Side-chain edits in a nanobody modelled against aphid tetratricopeptide repeat protein 12

The surface covered by the binder was a helical patch of tetratricopeptide repeat protein 12 from Aphididae, where aromatic and aliphatic side chains lay among polar and basic ones. The target sequence may represent a single domain of the protein.

Target sequence: MSNLHMGDDGEFEESMRKVNLIGGIIKDLSSQNEAKSRIGMLRAEELLGDGEKSWDESSLKTVQNGTTINRKAFEDLGKPKDEIPSDAAGFMAHVERDAKQRSEAKKKEIKRSDYLKTMGNFEYRKGNYEKALIYFNQAIDVRKDSCVLFTNRALTKINLGLMDEVVSDCDRALHLNDRSLNAVLYKAEALWELGDTRAAEDLLETALKTHSDQTKRIQDYRNKLSCSR

Starting nanobody sequence: QVKLEESGGGLVQAGGSLRLSCAASGRTFGIADMGWFRQTPGKERELVAAILAGDDSTHYADSVKGRFTISRDNAKSTVYLQMNSLKPEDTAVYYCAAGLEGELKWYWGPGTQVTVSS

Co-folded model of the target and the binder:
């Protein structure tokens, strides 16, 4: 029931995000998987605001304050006096202002997601896969329609040994772009490592037919998987 | 594809300065993360400095902060590493690296030797 209080809804949503964040950290810390436990430690350190994290955390806080501004801009859009057009020109001006505000909010989401993706790529390329995963998670939280974010997260999870989580990221990526070769290859690797070598081989055979200009890359990948078992 | 060509290496006395250059070719220079790595025999490559595509933010290894400066000149498709107050410990092969958007691997240059004599 959203009819209780508009301001209370905003505070409740923020409190629920904090509870869900802390719950996720606790789950990761409690995991028997070493990579998940290390990710939990990094997330806990980020939440507690240690010195090294503070400059990354300050950047994210600044962007999150901008996201909070998006919520407040949404509330300003709802002000009654701005919603009462008195003539056709006044109505069209209101509609145009509304559309411009929504466009600016979307641009801010894309910019924040692109920043987080860039930081994730940088950490991944340094071999800091746990930090990279945190950045890609944050980027996906902001923007859920980017195939590249899901394939980047999937590859990061492969390097962390989190194979049971890779398939869903690849499936989400393939939903967004059914031509994504990276999503197919990463899904095949995860299935192979999980023991479903038939499903993995079927994916690679299909990829050879649908991506005929990438045959060398697909065969090199297949060979890599066979040697790793 | 991207091709990277380093220059500016050589022999220098401790306390001296060198400026490394990395000329990049290909359509991706302005949107690539660029970095300098170094490697001594028997050790893994280590990041020295990076400049990121989005906001040109810079990152440095602790061992070089305050002494090295990374910069880029998009008009010349070139990234630079200004190395001041050089120490014998800075002796290594220095590699330019590019991280293209949408790919999670580095593209490497052939490297340039820097030797700092005591």
């Amino acid at each position: 029931m959203s009819n209780l209080h508009m301001g209370d809804d905003g505070e409740f949503e923020e409190s629920m995000r904090k509870v869900n964040l802390i719950g996720g950290i606790i789950k990761d810390l409690s995991s028997q998987n070493e990579a998940k436990s290390r990710i939990g430690m990094l997330r806990a350190e980020e939440l507690l605001g240690d010195g090294e994290k503070s400059w990354d955390e300050s950047s994210l806080k600044t962007v999150q304050n901008g996201t909070t501004i998006n919520r407040k801009a949404f509330e300003d859009l709802g002000k009654p006096k701005d919603e009462i057009p008195s003539d056709a020109a006044g109505f069209m001006a209101h509609v145009e202002r509304d559309a411009k505000q929504r466009s600016e909010a979307k641009k801010k989401e894309i910019k924040r997601s692109d920043y987080l993706k860039t930081m994730g790529n940088f950490e991944y390329r340094k071999g800091n896969y746990e930090k990279a995963l945190i950045y890609f998670n944050q980027a996906i939280d902001v923007r859920k329609d980017s195939c590249v974010l899901f394939t980047n997260r999937a590859l990061t999870k492969i390097n962390l040994g989190l194979m049971d989580e890779v398939v869903s990221d690849c499936d989400r990526a393939l939903h967004l772009n059914d031509r994504s070769l990276n999503a197919v290859l990463y899904k095949a690797e995860a299935l192979w490592e999980l023991g479903d070598t038939r499903a993995a081989e079927d994916l690679l055979e299909t990829a050879l037919k649908t991506h005929s200009d990438q045959t060398k890359r697909i065969q090199d990948y297949r060979n890599k998987l066979s040697c790793s078992r | 594809q991207v091709k990277l060509e380093e220059s500016g290496g050589g022999l220098v006395q401790a306390g001296g300065s060198l400026r490394l250059s990395c000329a990049a070719s290909g359509r991706t220079f302005g949107i690539a993360d660029m970095g300098w790595f170094r490697q001594t025999p028997g050790k893994e490559r280590e990041l020295v400095a990076a400049i990121l595509a989005g906001d040109d933010s810079t990152h440095y290894a602790d061992s070089v902060k305050g002494r090295f400066t990374i910069s880029r000149d998009n008009a010349k498709s070139t990234v630079y590493l200004q190395m001041n107050s050089l120490k014998p410990e800075d002796t290594a092969v220095y590699y330019c690296a590019a991280g293209l958007e949408g790919e999670l691997k580095w593209y490497w240059g052939p490297g340039t030797q820097v030797t700092v004599s005591s």

All structures and effects on binding described here were computed, and none was measured. Residues are numbered sequentially along each chain, without an antibody numbering scheme. Each variant was made from, and compared with, the current lead, initially the starting nanobody.

The first variant combined p.Gly102Ile and p.Trp106Glu in CDR3, the binder's third complementarity-determining region. The starting nanobody could not be placed reliably on the target, so its residues had no assignable contacts. Computed binding was essentially unchanged, and neither edit was kept. Adding a branched side chain and exchanging an aromatic one for an acid left the placement uncertain.

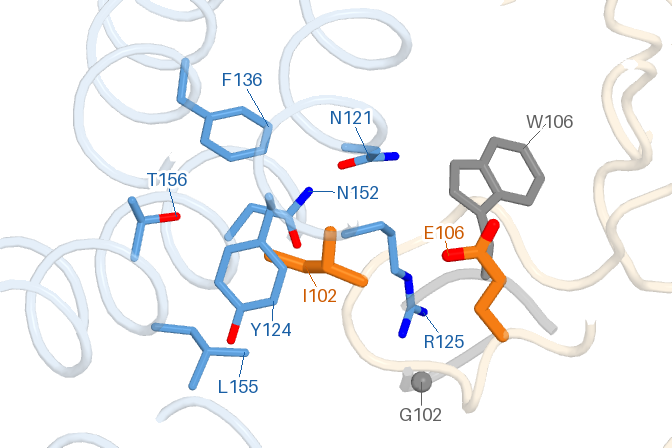
Edits p.Gly102Ile and p.Trp106Glu near target Tyr124, Arg125 and Phe136, with old side chains gray, new ones orange and target residues blue. Each close-up shows one of several predicted models, with close polar atoms joined by dashes; a bond that most other predictions lack is treated as absent in the text.

Edits p.Glu103Ile and p.Lys105Tyr replaced two charged CDR3 residues, whose partners were unknown, with more hydrophobic ones. The variant came out behind in the prediction. No dependable binding orientation emerged to explain why.

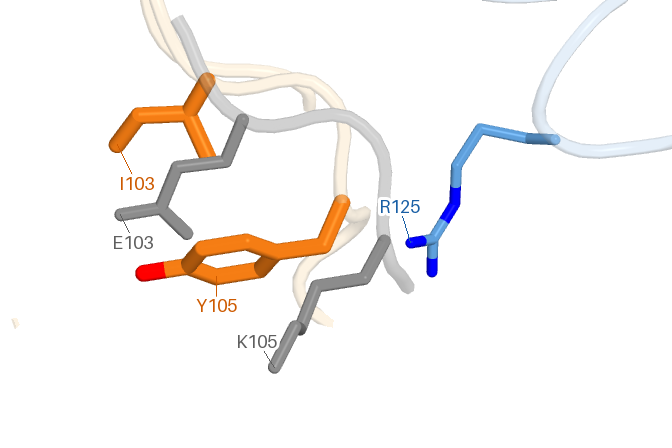
Edits p.Glu103Ile and p.Lys105Tyr beside target Arg125.

The pair p.Leu52Ile and p.Trp106Tyr moved a side-chain branch in CDR2 and reduced an aromatic ring system in CDR3, again without known contacts. Computed binding went down. Both edits preserved general chemical character, and the complex remained poorly defined.

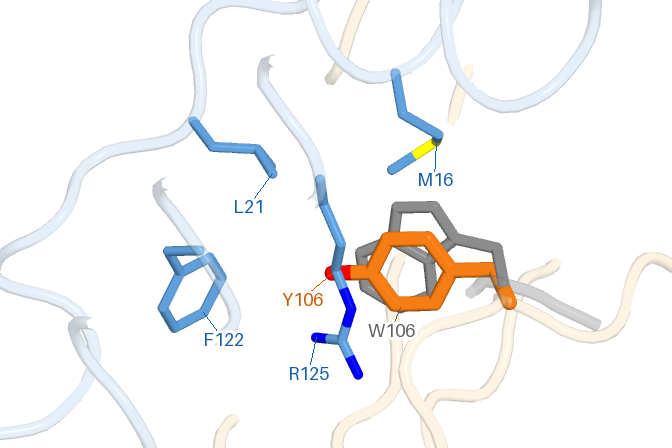
Edit p.Trp106Tyr with target Met16, Leu21, Phe122 and Arg125.

With p.Asp33Tyr in CDR1 and p.Ala50Thr in CDR2, two small residues of undetermined role were enlarged and a negative charge was removed. This was predicted to be damaging. The model was too uncertain to separate the effects of size and charge.

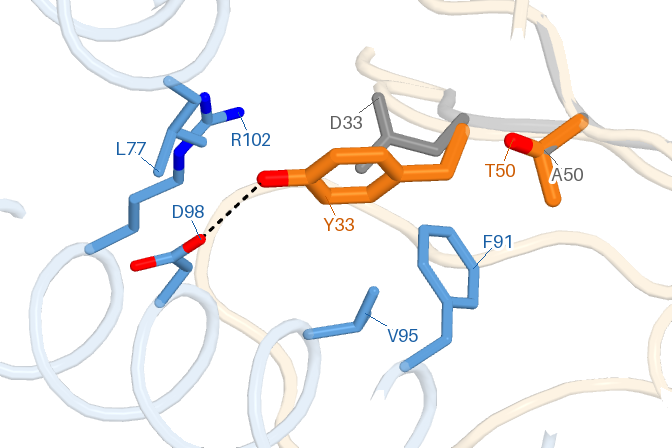
Edits p.Asp33Tyr and p.Ala50Thr with target Phe91, Val95, Asp98 and Arg102.

Two binder leucines with no established partners were changed by p.Leu52Phe, which added a ring to CDR2, and p.Leu100Thr, which made CDR3 more polar. The combination fell behind the current lead in the prediction, and its contacts were likewise unresolved.

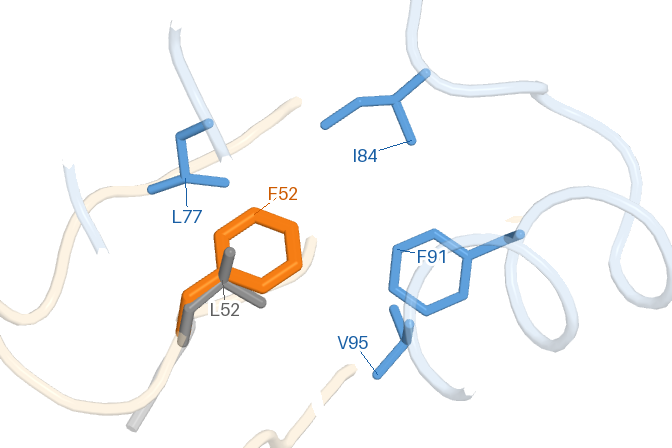
Edit p.Leu52Phe with target Leu77, Ile84, Phe91 and Val95.

Edits p.Gly54Ile and p.Glu101Asp added a hydrophobic side chain to CDR2 and shortened an acid in CDR3, at positions with no defined contacts. The variant came out ahead in the prediction and became the current lead. It adopted a credible orientation, with binder Ile54 against target Asp114 and binder Asp101 in a salt bridge with target Lys117. Packing in one loop and charge pairing in another may have settled the binder, although neither edit was tested alone.

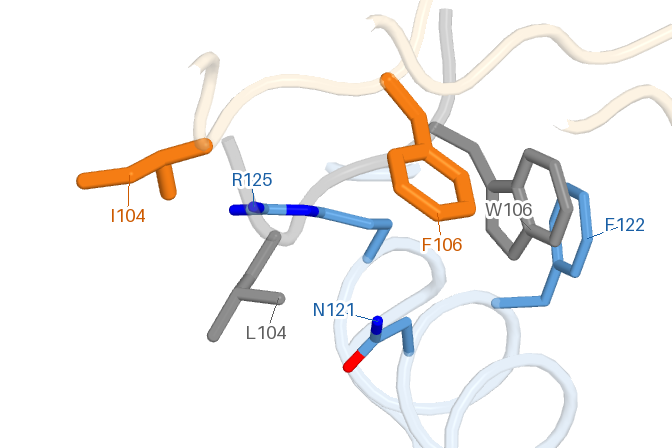
Edits p.Leu104Ile and p.Trp106Phe with target Asn121, Phe122 and Arg125.



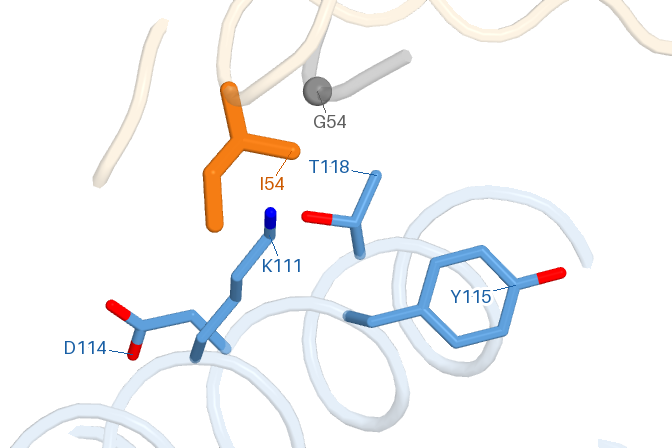
Edit p.Gly54Ile among target Lys111, Asp114, Tyr115 and Thr118.

Just before that change of lead, p.Leu104Ile and p.Trp106Phe had been tried in CDR3 of the starting nanobody, where their contacts were unknown. Computed binding had gone down, without a reliable structure to explain it, and both edits had been discarded.

In the lead carrying Ile54 and Asp101, p.Ala50Leu enlarged a residue resting on target Phe122, while p.Trp106Met removed a ring lying against target Arg125. The pair was predicted to be damaging, and the orientation became uncertain. Crowding of the phenylalanine or loss of a flat surface beside the arginine could have been responsible.

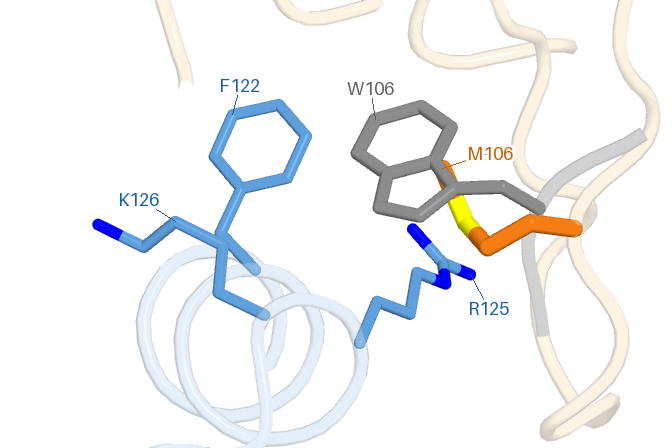
Edit p.Trp106Met near target Phe122, Arg125 and Lys126.

Edits p.Leu52Tyr and p.His59Ile both lay in CDR2, where the leucine touched target Thr118 and Phe122 and the histidine had no consistent partner. Computed binding went down, and the binder could no longer be placed with confidence. Tyrosine may have been too bulky there, though the histidine edit could also have contributed.

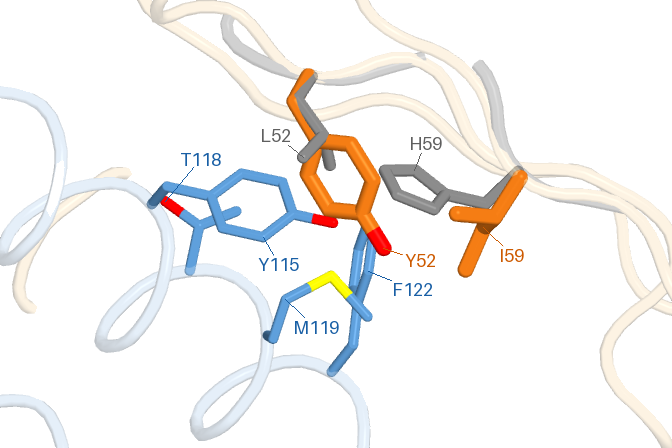
Edits p.Leu52Tyr and p.His59Ile with target Tyr115, Thr118, Met119 and Phe122.

Another variant joined the reversion p.Asp101Glu to p.Leu104Glu. The aspartate had paired with target Lys117, and the leucine had nestled among target Asn121, Tyr124, Phe136, Asn152 and Leu155. It came out far behind in the prediction, with no reliable interface. Burying a carboxylate in that partly hydrophobic pocket would probably be costly, and the longer acid may also have disturbed the salt bridge.

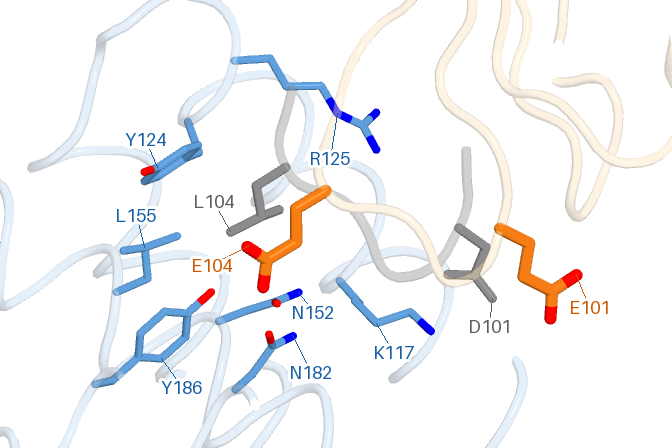
Edits p.Asp101Glu and p.Leu104Glu with target Lys117, Tyr124, Asn152 and Leu155.

Edit p.Asp33Phe replaced the CDR1 acid that formed a salt bridge with target Arg125, and p.Ser57Arg changed a CDR2 residue lacking stable contacts. Computed binding dropped steeply, and the placement became doubtful. Removing an acid while adding a positive charge plausibly made the binder a poorer match for this basic patch.

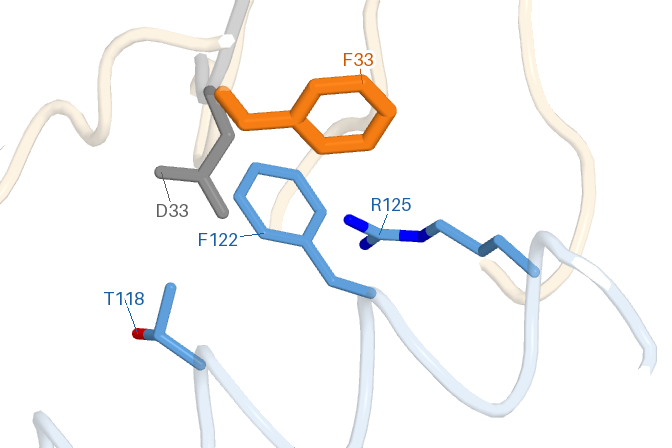
Edit p.Asp33Phe beside target Thr118, Phe122 and Arg125.

Edits p.Glu103Asp and p.Lys105Arg preserved both charges in CDR3. The glutamate had made a backbone hydrogen bond with target Arg125, which the lysine only grazed. The pair was predicted to be advantageous and was carried forward in the current lead. Both new residues made the same contacts as the old, leaving the gain unexplained.

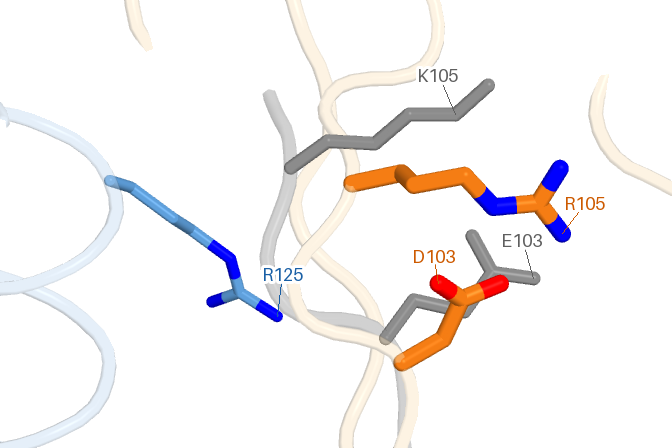
Edits p.Glu103Asp and p.Lys105Arg beside target Arg125.

Edits p.Leu52Ile and p.Leu104Ile exchanged two binder leucines for their isomer. The first now touched target Phe122, and the second target Asn121, Tyr124, Asn152 and Leu155. The variant came out behind in the prediction. Binder Ile52 additionally reached target Thr118, while binder Ile104 traded target Leu155 for Phe136 and gained a backbone hydrogen bond with target Arg125. Binder Leu100 lost its own backbone bond to that arginine, suggesting that branching nearer the main chain had shifted the loop.

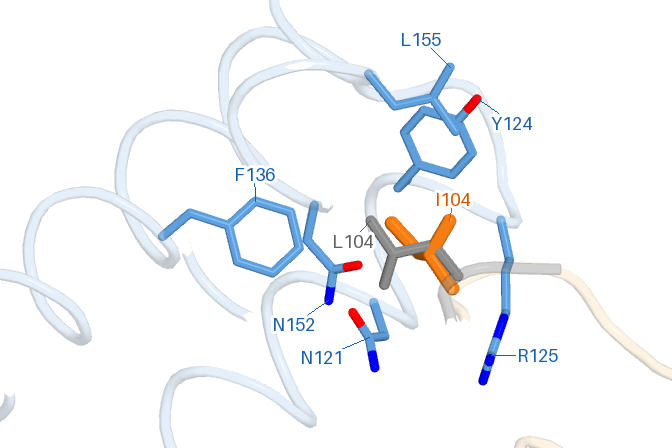
Edit p.Leu104Ile among target Asn121, Tyr124, Arg125, Phe136, Asn152 and Leu155.

The pair p.Asp55Ser and p.Arg105Gly removed a CDR2 acid with no steady partner and a CDR3 side chain that brushed target Arg125. It was predicted to be tolerated, with no clear gain, and the current lead was retained. Binder Ser55 met target Tyr115, and binder Gly105 formed a backbone hydrogen bond with target Arg125. Greater loop flexibility may have offset these additions.

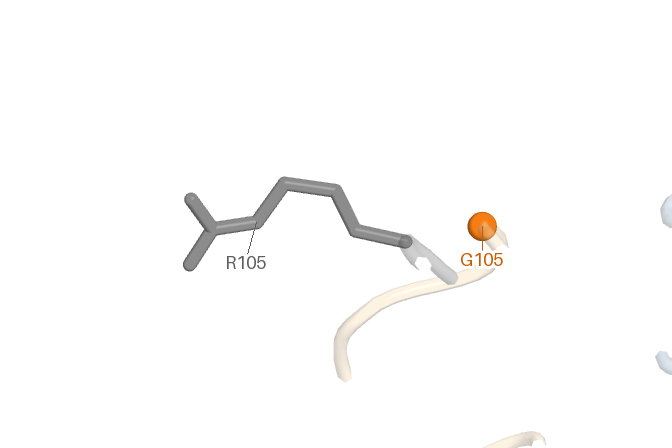
Edit p.Arg105Gly, with no target residue near enough to be drawn.

In CDR3, p.Gly99Asn was combined with p.Leu104Ile. The glycine had lightly touched target Arg125, and the leucine had occupied the pocket beside target Tyr124. The combination was predicted to be severely damaging, and no trustworthy arrangement remained. The loop may have needed glycine's small size or backbone freedom, leucine's shape, or both.

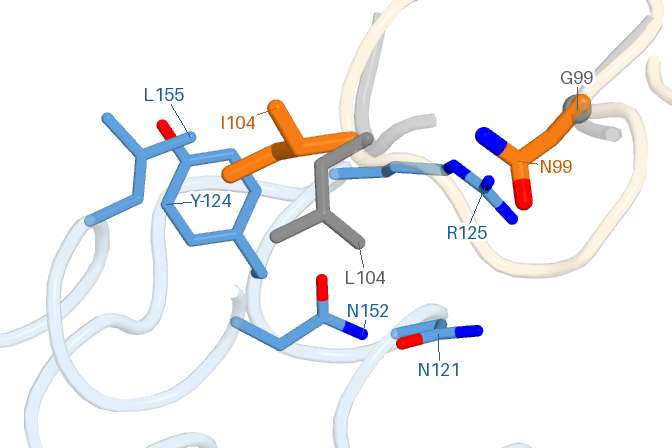
Edits p.Gly99Asn and p.Leu104Ile with target Asn121, Tyr124, Arg125 and Leu155.

Edits p.Leu52Tyr and p.Gly99Gln enlarged the binder residues lying against target Phe122 and at the edge of target Arg125, respectively. Computed binding went down sharply. New contacts could not be assigned, but crowding at either site was a reasonable inference.

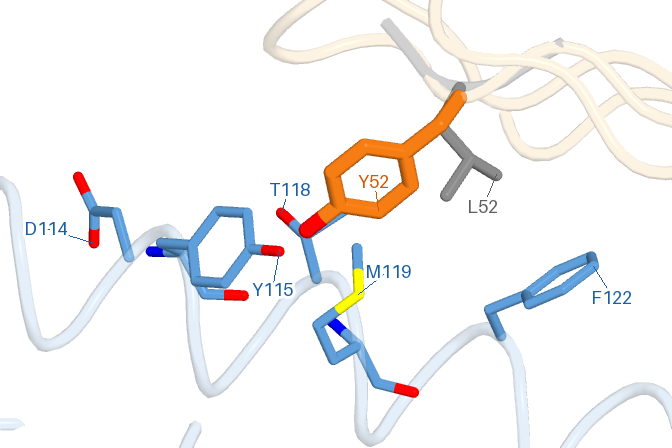
Edit p.Leu52Tyr near target Tyr115, Thr118, Met119 and Phe122.

Edit p.Leu52Ala trimmed the CDR2 side chain on target Phe122, while p.Gly102Asp replaced a CDR3 glycine that skimmed target Val148 and Asn182. The variant came out far ahead in the prediction and became the current lead. Binder Ala52 still touched target Phe122, and binder Asp102 only grazed target Val148. Elsewhere, binder Asp33 gained packing against target Phe122 and Arg125, as did binder His59 against target Lys126. Binder Leu47 lost contact with target Phe122 and Lys126, and binder Ile54 with target Asp114. The smaller side chain may have let the binder reseat, and the added acid may have suited the basic surface, but their contributions were not separated.

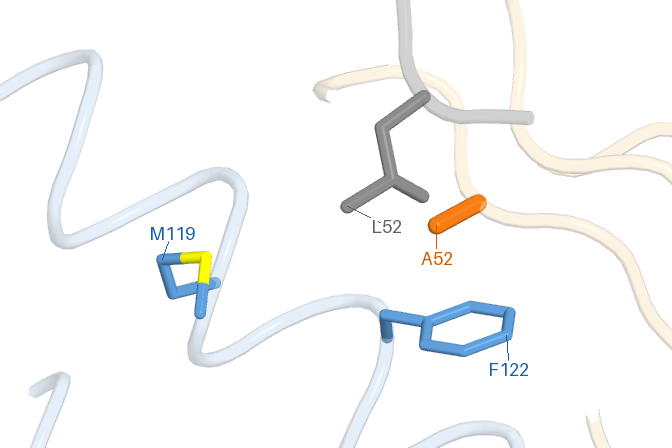
Edit p.Leu52Ala beside target Met119 and Phe122.

This design was the best overall, with a confidently modelled interface and computed binding far above that of the starting nanobody. It carried p.Leu52Ala, p.Gly54Ile, p.Glu101Asp, p.Gly102Asp, p.Glu103Asp and p.Lys105Arg.

Final nanobody sequence: QVKLEESGGGLVQAGGSLRLSCAASGRTFGIADMGWFRQTPGKERELVAAIAAIDDSTHYADSVKGRFTISRDNAKSTVYLQMNSLKPEDTAVYYCAAGLDDDLRWYWGPGTQVTVSS

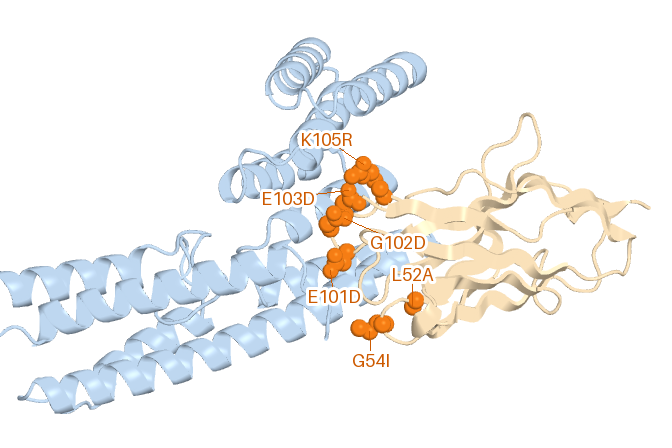
The whole final complex, with the target pale blue, the binder pale orange and side chains differing from the start as orange spheres.

The predictions favored a binder that surrounded target Arg125, using a salt bridge from binder Asp33, the ring of binder Trp106, and backbone hydrogen bonds involving binder Gly99, Leu100 and Asp103. They favored small residues at binder positions 50 and 52 against target Phe122, and a hydrophobic Ile54 against target Tyr115, Thr118 and Met119. Leucine at binder position 104 suited the pocket formed by target Asn121, Tyr124, Phe136, Asn152 and Leu155. Short acids were preferred in CDR3, where binder Asp101 ended with a backbone hydrogen bond to target Lys117 and binder Asp103 bonded to target Asn182. Binder Arg105 packed against target Arg217 despite their like charges, and appeared replaceable in an earlier lead.

The predictions disfavored variants with added bulk at binder positions 50, 52 or 99, an aromatic residue at 33, or isoleucine or glutamate at 104. Because all edits were made in pairs, each preference for a single position remained an inference.